# Design review: a nanobody against an Erysipelotrichales LpdD-like protein

The starting design is a 113-residue nanobody (VHH) with no reliably predicted position on its target, an LpdD-like chaperone-like domain-containing protein from Erysipelotrichales.

Target sequence, possibly one domain of the protein: MNDTERRCYMRKIHVKRRMQYMGDDIVILLTGGVSHIGTHVTAIPYEKDGSWHVTLQTWNMISHRDDILAIPYARELALLTHHSVVCVCGVHLDDITREEIEYISAWCEKDRKHMREEYQNERAL

Starting nanobody: QVQLQESGGGLVQPGGSLRLSCAASGTDYGLLYMGWYRQAPGKERELVASIIGDFPPKYAESVEGRFTISRDNVKNTLYLQMNSLKPEDTAMYYCRDPVIDSWGQGTQVTVSS

The two are predicted to dock like this:
């Protein structure tokens, strides 16, 4: 009997990122846990005054906040590639804790850096 | 482009209060995952307080009970209310938006007698 809720036991969290091209546009699938669609974010790049910007359109299922994970994937890749990006996110863990969200968010931040580096390396001249 | 601008720092006596503000511009997606950090001279930058979605805020042990983080999504502004300030709270305070990996330029807080 644990008299302590001092530390939630952290579940093994397996997050997977997949990318597919539709022409030059990109679809990102971000999945984990009991995977089903929780959100999708469309990032549409545009150029204004010599700088690139992004318009975001976000759709969340009721009671889902996968957008905290999906927004940076779609936005960052659209800014980098100058093509439209859709990120569909279904990362769901029952009774997820704050520590688990922080872990997943940190993992995603590192993964996005790898994603950007991979794109830049492929286009290096 | 999203920009973060801190304000509200200054010189205050021990036991005093300050309210820091971090204005976010160039975005309308809200302040989903935000934090305040501080860096004293000669020390590493440390997390002071953070908000993630609708979870209760998280605080560094050294400031718990004295500082309160909050946000106003209408104004796209993150706040840090600092009460019972101590000399060891002296630092440059930064806000951060890890969703876009962005930092503000910082606002100085100095607590001295």
């Amino acid at each position: 009997m644990n008299d302590t809720e001092r530390r939630c036991y952290m579940r093994k969290i397996h997050v997977k990122r997949r990318m597919q091209y539709m022409g030059d546009d990109i679809v990102i699938l971000l999945t984990g846990g009991v995977s089903h669609i929780g959100t999708h974010v469309t990032a549409i790049p545009y150029e204004k005054d010599g700088s690139w910007h992004v318009t975001l359109q976000t759709w969340n299922m009721i009671s889902h906040r996968d957008d905290i994970l999906a927004i940076p994937y779609a936005r960052e890749l659209a800014l980098l590639t100058h093509h439209s990006v859709v990120c569909v996110c279904g990362v769901h863990l029952d009774d997820i804790t704050r520590e688990e969200i922080e872990y997943i968010s940190a993992w995603c931040e590192k993964d996005r850096k790898h994603m950007r580096e991979e794109y830049q390396n492929e286009r290096a001249l | 482009q999203v920009q973060l601008q801190e304000s509200g720092g200054g010189l205050v006596q021990p036991g005093g209060s300050l309210r820091l503000s971090c204005a976010a511009s160039g975005t309308d997606y809200g302040l989903l995952y935000m934090g305040w950090y501080r860096q004293a001279p000669g020390k590493e930058r440390e997390l002071v307080a953070s908000i993630i979605g609708d979870f209760p805020p998280k605080y560094a042990e050294s400031v718990e009970g004295r500082f309160t983080i909050s946000r106003d999504n209408v104004k796209n502004t993150l706040y840090l209310q600092m009460n019972s300030l101590k000399p060891e709270d002296t630092a440059m305070y930064y806000c951060r938006d890890p969703v876009i990996d962005s930092w503000g330029q910082g606002t100085q807080v100095t607590v001295s007698s």

All structures and binding effects here are computed predictions, not experimental measurements. Residues are numbered sequentially along each chain, without an antibody numbering scheme. Every substitution is in the binder, and each trial is compared with the working design, the best one up to that point.

## The CDR1 and CDR2 face

Trial 1 makes Y33W + I52L and gives a predicted gain. The nanobody now takes a defined position: W33 in CDR1 rests against target I68, E102 and S105, while L52 in CDR2 meets target R98 and I101. The broad indole and the differently branched leucine plausibly suit this helical surface, where isoleucines lie beside the carbon stems of charged side chains. Neither substitution can take the credit alone, and both enter the working design.

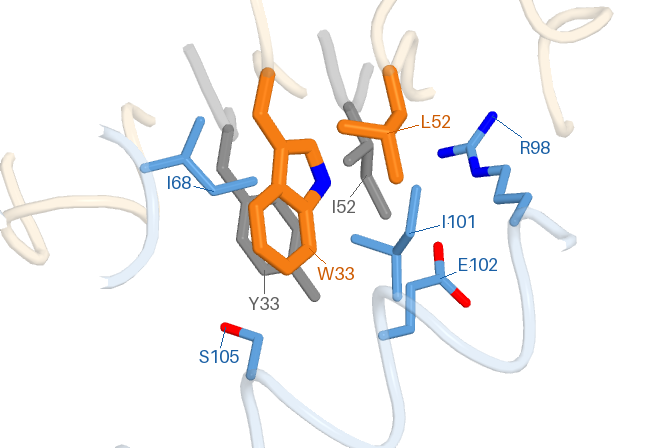
Y33W + I52L with target I68, R98, I101, E102 and S105, showing old side chains in gray, new ones in orange and target residues in blue. Only one of the repeated predictions is pictured each time, with dashes for its possible hydrogen bonds; only those that persist from model to model count as bonds in the text.

Trial 2, I51F, brings a large predicted loss. Binder I51 in CDR2 only grazes target R98, yet with phenylalanine the complex can no longer be placed reliably. So small a contact does not explain the result, and I51 stays.

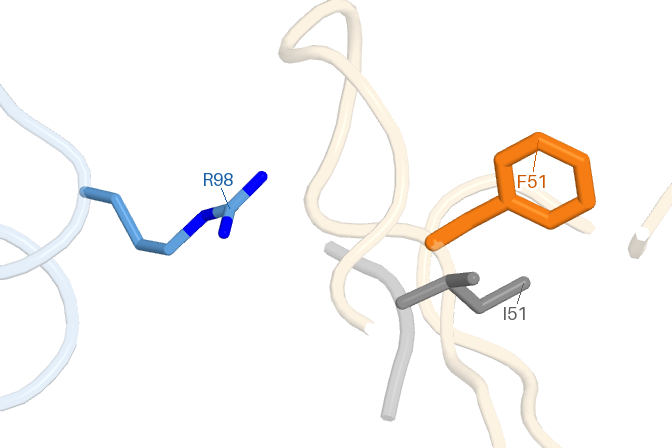
I51F beside target R98.

Trial 3 tries F55Y, and the prediction is essentially unchanged. Binder F55 in CDR2 lies against target T97, R98 and I101. Tyrosine keeps these contacts and adds a hydrogen bond to the backbone of target I96, which may only repay the cost of taking its hydroxyl out of water. The working design keeps F55.

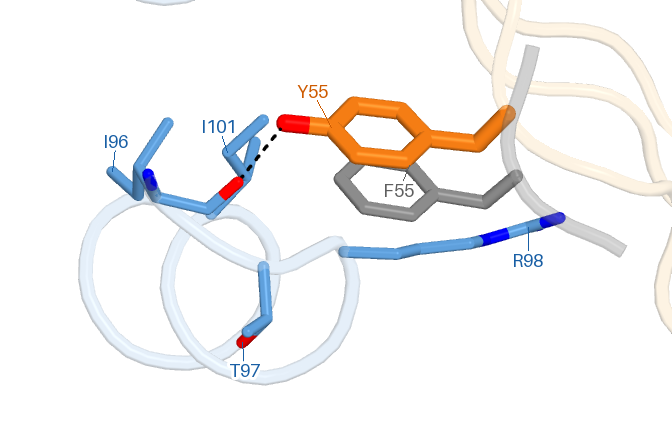
F55Y with target I96, T97, R98 and I101.

Trial 4, L32P + W33Y, also comes out about level. In CDR1, proline touches target R65 and I68 as leucine does, while tyrosine exchanges the tryptophan's packing for a hydrogen bond to target E102. Tryptophan therefore appears replaceable, at least alongside P32. The pair is not carried forward.

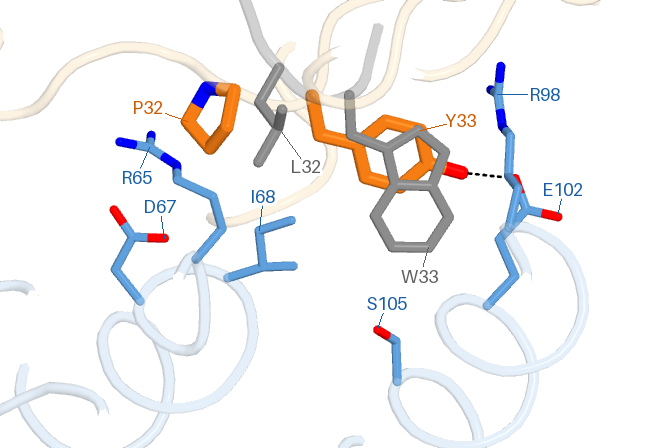
L32P + W33Y with target R65, D67, I68, R98, E102 and S105.

## CDR2 around target R98

In trial 5, P56Q produces a large predicted loss. The backbone of binder P56 forms a hydrogen bond with target R98, and the glutamine variant has no dependable placement. Glutamine has a backbone carbonyl too, so proline's contribution may be the stiffness that holds the loop in shape. P56 is retained.

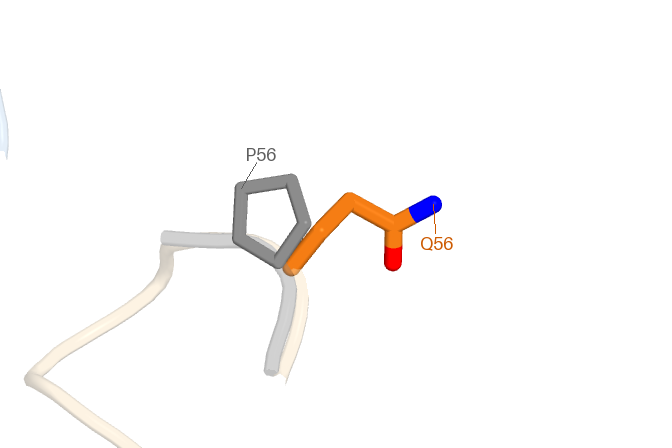
P56Q laid onto the working design's pose, with no target residue near enough to draw.

Trial 6 makes L52F, a predicted loss. Phenylalanine keeps the leucine's contacts with target R98 and I101 and also reaches target I68. However, binder W33 loses its own contact with that isoleucine, and binder I100 in CDR3 parts from target R75. The larger ring seems to gain its contact at the expense of the wider fit, and L52 stays.

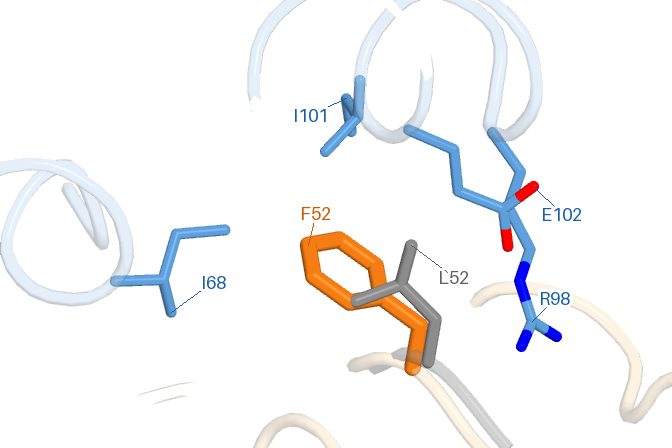
L52F with target I68, R98, I101 and E102.

Trial 7 combines F55W + K58H and incurs a large predicted loss. In the working design, F55 covers target T97, R98 and I101, while binder K58 forms a salt bridge with target E102 and lies along target R98 despite their shared charge. The variant has no settled position. A shorter, mostly neutral histidine would probably give up the salt bridge, and tryptophan may be too bulky, but the two effects cannot be separated. Both substitutions are dropped.

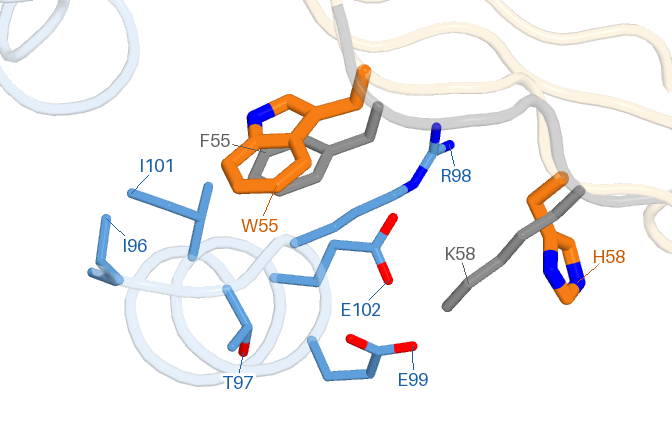
F55W + K58H with target I96, T97, R98, E99, I101 and E102.

## Contacts with target I71 and I101

Trial 8, Y29H + P56Y, results in a large predicted loss. Binder Y29 in CDR1 normally leans on target I71 and bonds through its backbone to target R65, while the binder's P56 backbone bonds to target R98. With both replaced, no trustworthy arrangement emerges, and the pair is set aside. Trial 5 suggests that removing the proline could be enough, leaving the effect of histidine unknown.

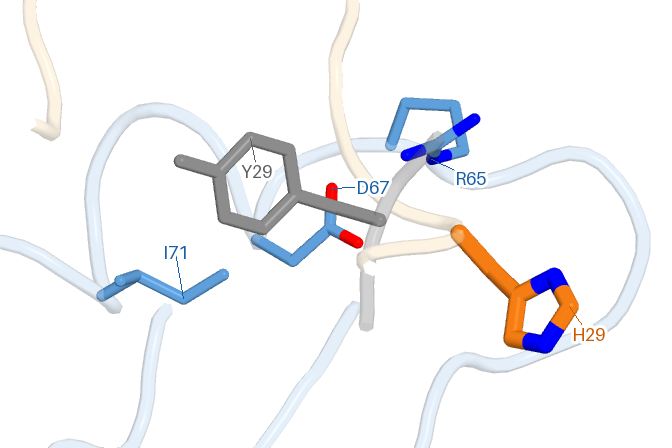
Y29H laid onto the working design's pose, with target R65, D67 and I71.

Trial 9 tests Y29P, with no appreciable predicted change. Proline still touches target I71 but lacks the backbone hydrogen bond to target R65. Elsewhere, binder K58 gains a salt bridge with target E99, and binder W33 loses contact with target I68. These shifts may offset one another, and an aromatic ring does not seem essential here. Y29 remains.

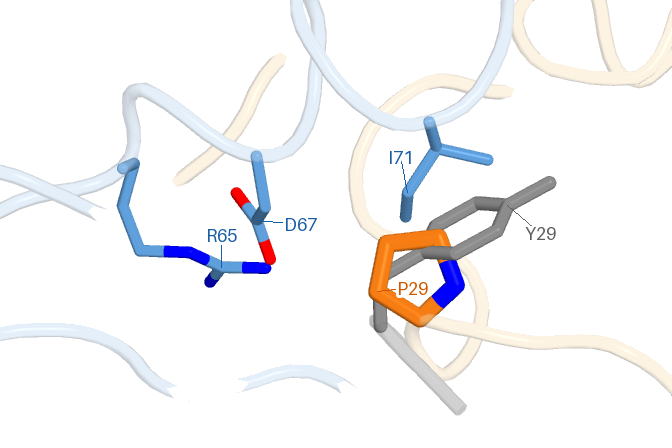
Y29P with target R65, D67 and I71.

With L52M + V99A, trial 10 shows a large predicted loss. Before the change, binder L52 sits against target R98 and I101, and binder V99 in CDR3 fits against target I68, I71 and P72. Afterwards the nanobody's position is uncertain. Alanine would cover less of that nonpolar patch, and methionine is more flexible than leucine, so either could be responsible. Neither is kept.

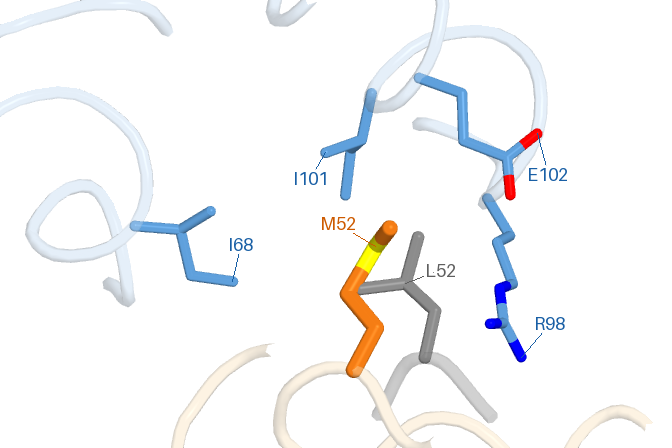
L52M with target I68, R98, I101 and E102.

Trial 11 pairs L52A + F55W, for another large predicted loss. Binder L52 and F55 both press on target R98 and I101, and the variant yields no credible docking. Shrinking one side chain while enlarging the other may leave a gap in one place and crowding in the next. F55W has now appeared in two large losses, though never alone. The working design is unchanged.

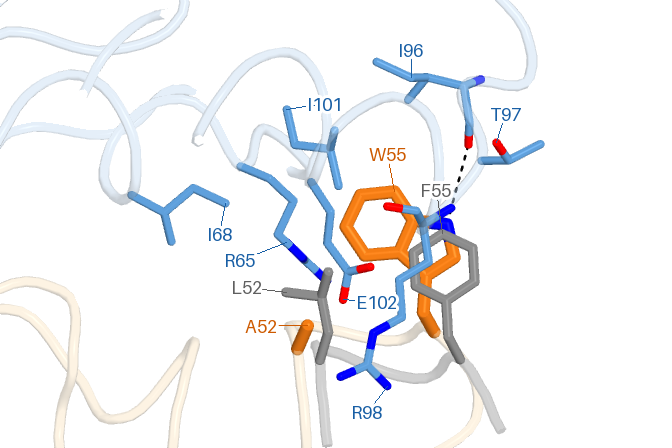
L52A + F55W with target R65, I68, I96, T97, R98, I101 and E102.

Trial 12, L52Y + F55G, likewise ends in a large predicted loss. The same packing on target R98 and I101 gives way to an unresolved placement. Tyrosine may crowd the site as phenylalanine seems to in trial 6, while glycine removes the neighbouring ring and probably loosens the loop. L52 and F55 stay.

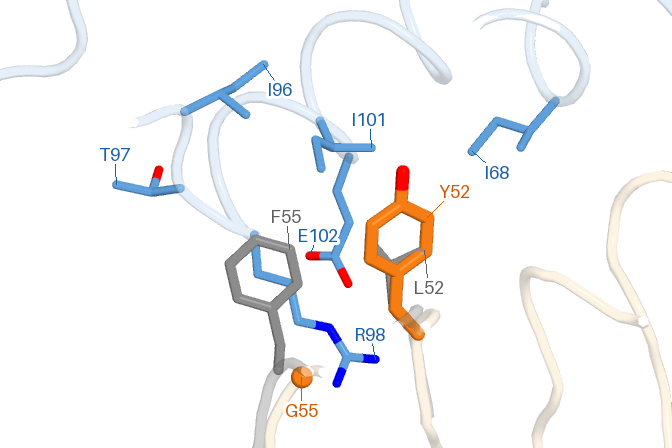
L52Y + F55G laid onto the working design's pose, with target I68, I96, T97, R98, I101 and E102.

Trial 13 makes I51L + L52I and gives a predicted loss. Binder I51 skims target R98 and binder L52 contacts target R98 and I101, but once the isomers are swapped the binding geometry is in doubt. Since size and hydrophobicity are conserved, branching is a likely factor. The starting design also has I52 and no reliable position, which points toward leucine at 52 without isolating it. The swap is not adopted.

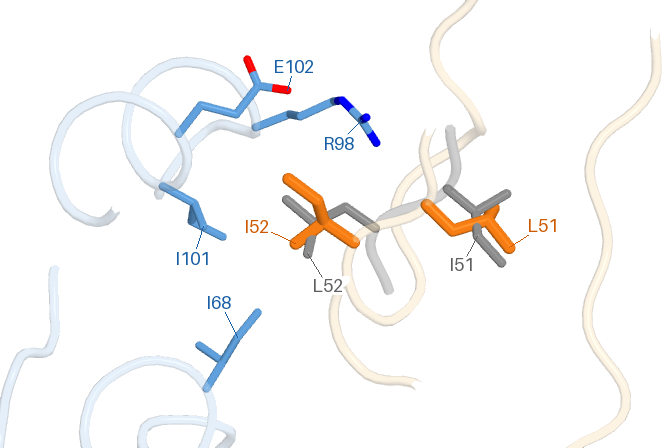
I51L + L52I with target I68, R98, I101 and E102.

## The loops around target R65 and D67

Trial 14, G53H, yields a predicted gain. Binder G53 in CDR2 has no consistent contact, whereas histidine lies against target R65 and forms a hydrogen bond with target D67. Its flat, polar ring plausibly suits a site that offers both an arginine to rest on and a carboxylate to bond with.

The CDR1 contacts shift too. Binder D28 and Y29 now touch target L56, on a strand, and D28 forms a hydrogen bond to that residue's backbone, while binder L32 leaves target R65. Part of the gain may therefore be indirect. H53 joins the working design.

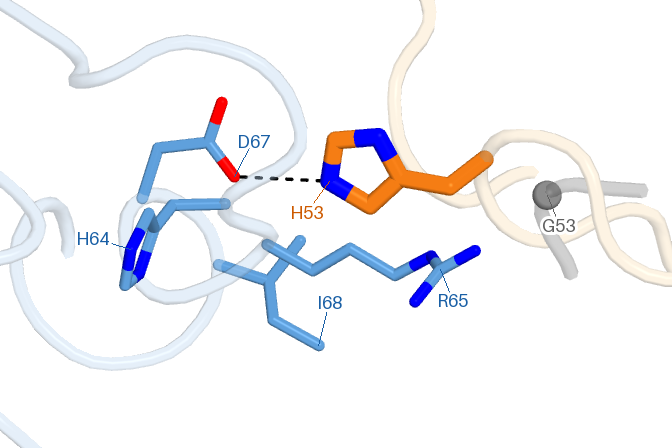
G53H with target H64, R65, D67 and I68.

In trial 15, Y29E + L32I leads to a predicted loss. Binder Y29 spans target L56 and I71, but glutamate reaches only the leucine. Binder I32 keeps the contacts of L32 with target D67 and I68. Binder D28 loses both its packing and its hydrogen bond with target L56, and relief of a like-charge approach between binder D101 and target E109 evidently does not compensate. Charge on a nonpolar patch is a reasonable suspect, since proline is tolerated at 29 in trial 9, but L32I may contribute. Neither is retained.

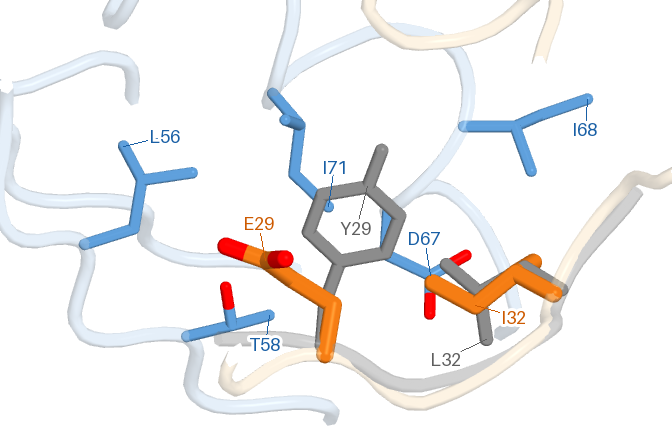
Y29E + L32I with target L56, T58, D67, I68 and I71.

Trial 16 combines I51F + F55Y and gives a predicted gain. Like the isoleucine before it, binder F51 only brushes target R98. Binder Y55 preserves the phenylalanine's contacts, now target R65, T97, R98 and I101, and adds the hydrogen bond to the backbone of target I96.

Tried separately before H53 is present, I51F is a large predicted loss and F55Y is neutral. The contacts do not explain the reversal. H53 may change how CDR2 accommodates them, or the two may depend on each other. Both are carried forward.

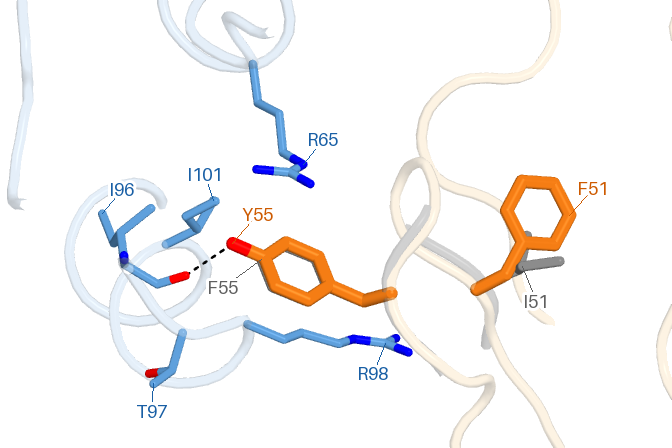
I51F + F55Y with target R65, I96, T97, R98 and I101.

## The whole interface

The best design overall is Y33W + I51F + I52L + G53H + F55Y. It represents a large predicted gain over the start, with moderate confidence in the modelled interface.

Final nanobody: QVQLQESGGGLVQPGGSLRLSCAASGTDYGLLWMGWYRQAPGKERELVASFLHDYPPKYAESVEGRFTISRDNVKNTLYLQMNSLKPEDTAMYYCRDPVIDSWGQGTQVTVSS

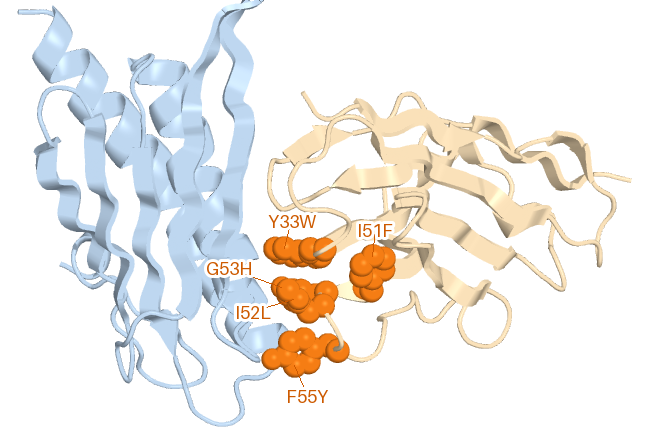
The final complex, with the target in pale blue, the binder in pale orange and side chains that differ from the start as orange spheres.

The predictions favor a binder whose CDR2 closely covers target R98 and I101. That means leucine at binder position 52, which in the final complex also reaches target I68, and phenylalanine or tyrosine at 55. Polar contacts surround this packing. Binder S50 forms hydrogen bonds with target R98, binder H53 engages target R65 and D67, and salt bridges join binder D54 to target R65 and binder K58 to target E99 and E102. Histidine at 53 is the only gain isolated by a single substitution, while S50 and D54 are untested. Proline at 56 is favored, probably for loop shape.

The other loops supply mostly nonpolar cover. Binder W33 and L32 meet target I68, binder Y29 spans target L56 and I71, and binder D28 bonds to the target strand. In CDR3, V99 covers target I68 and I71, and I100 rests on target R75. CDR1 shows some latitude, accepting Y29P or L32P + W33Y before H53 is added.

The predictions disfavor phenylalanine at binder position 52 and replacement of P56. On the weaker evidence of paired substitutions, they also discourage the other replacements tried for L52, tryptophan or glycine at 55, histidine at 58, alanine at 99 and glutamate at 29. Phenylalanine at 51 is favored only in the design that also carries H53 and Y55, so those three are best kept together.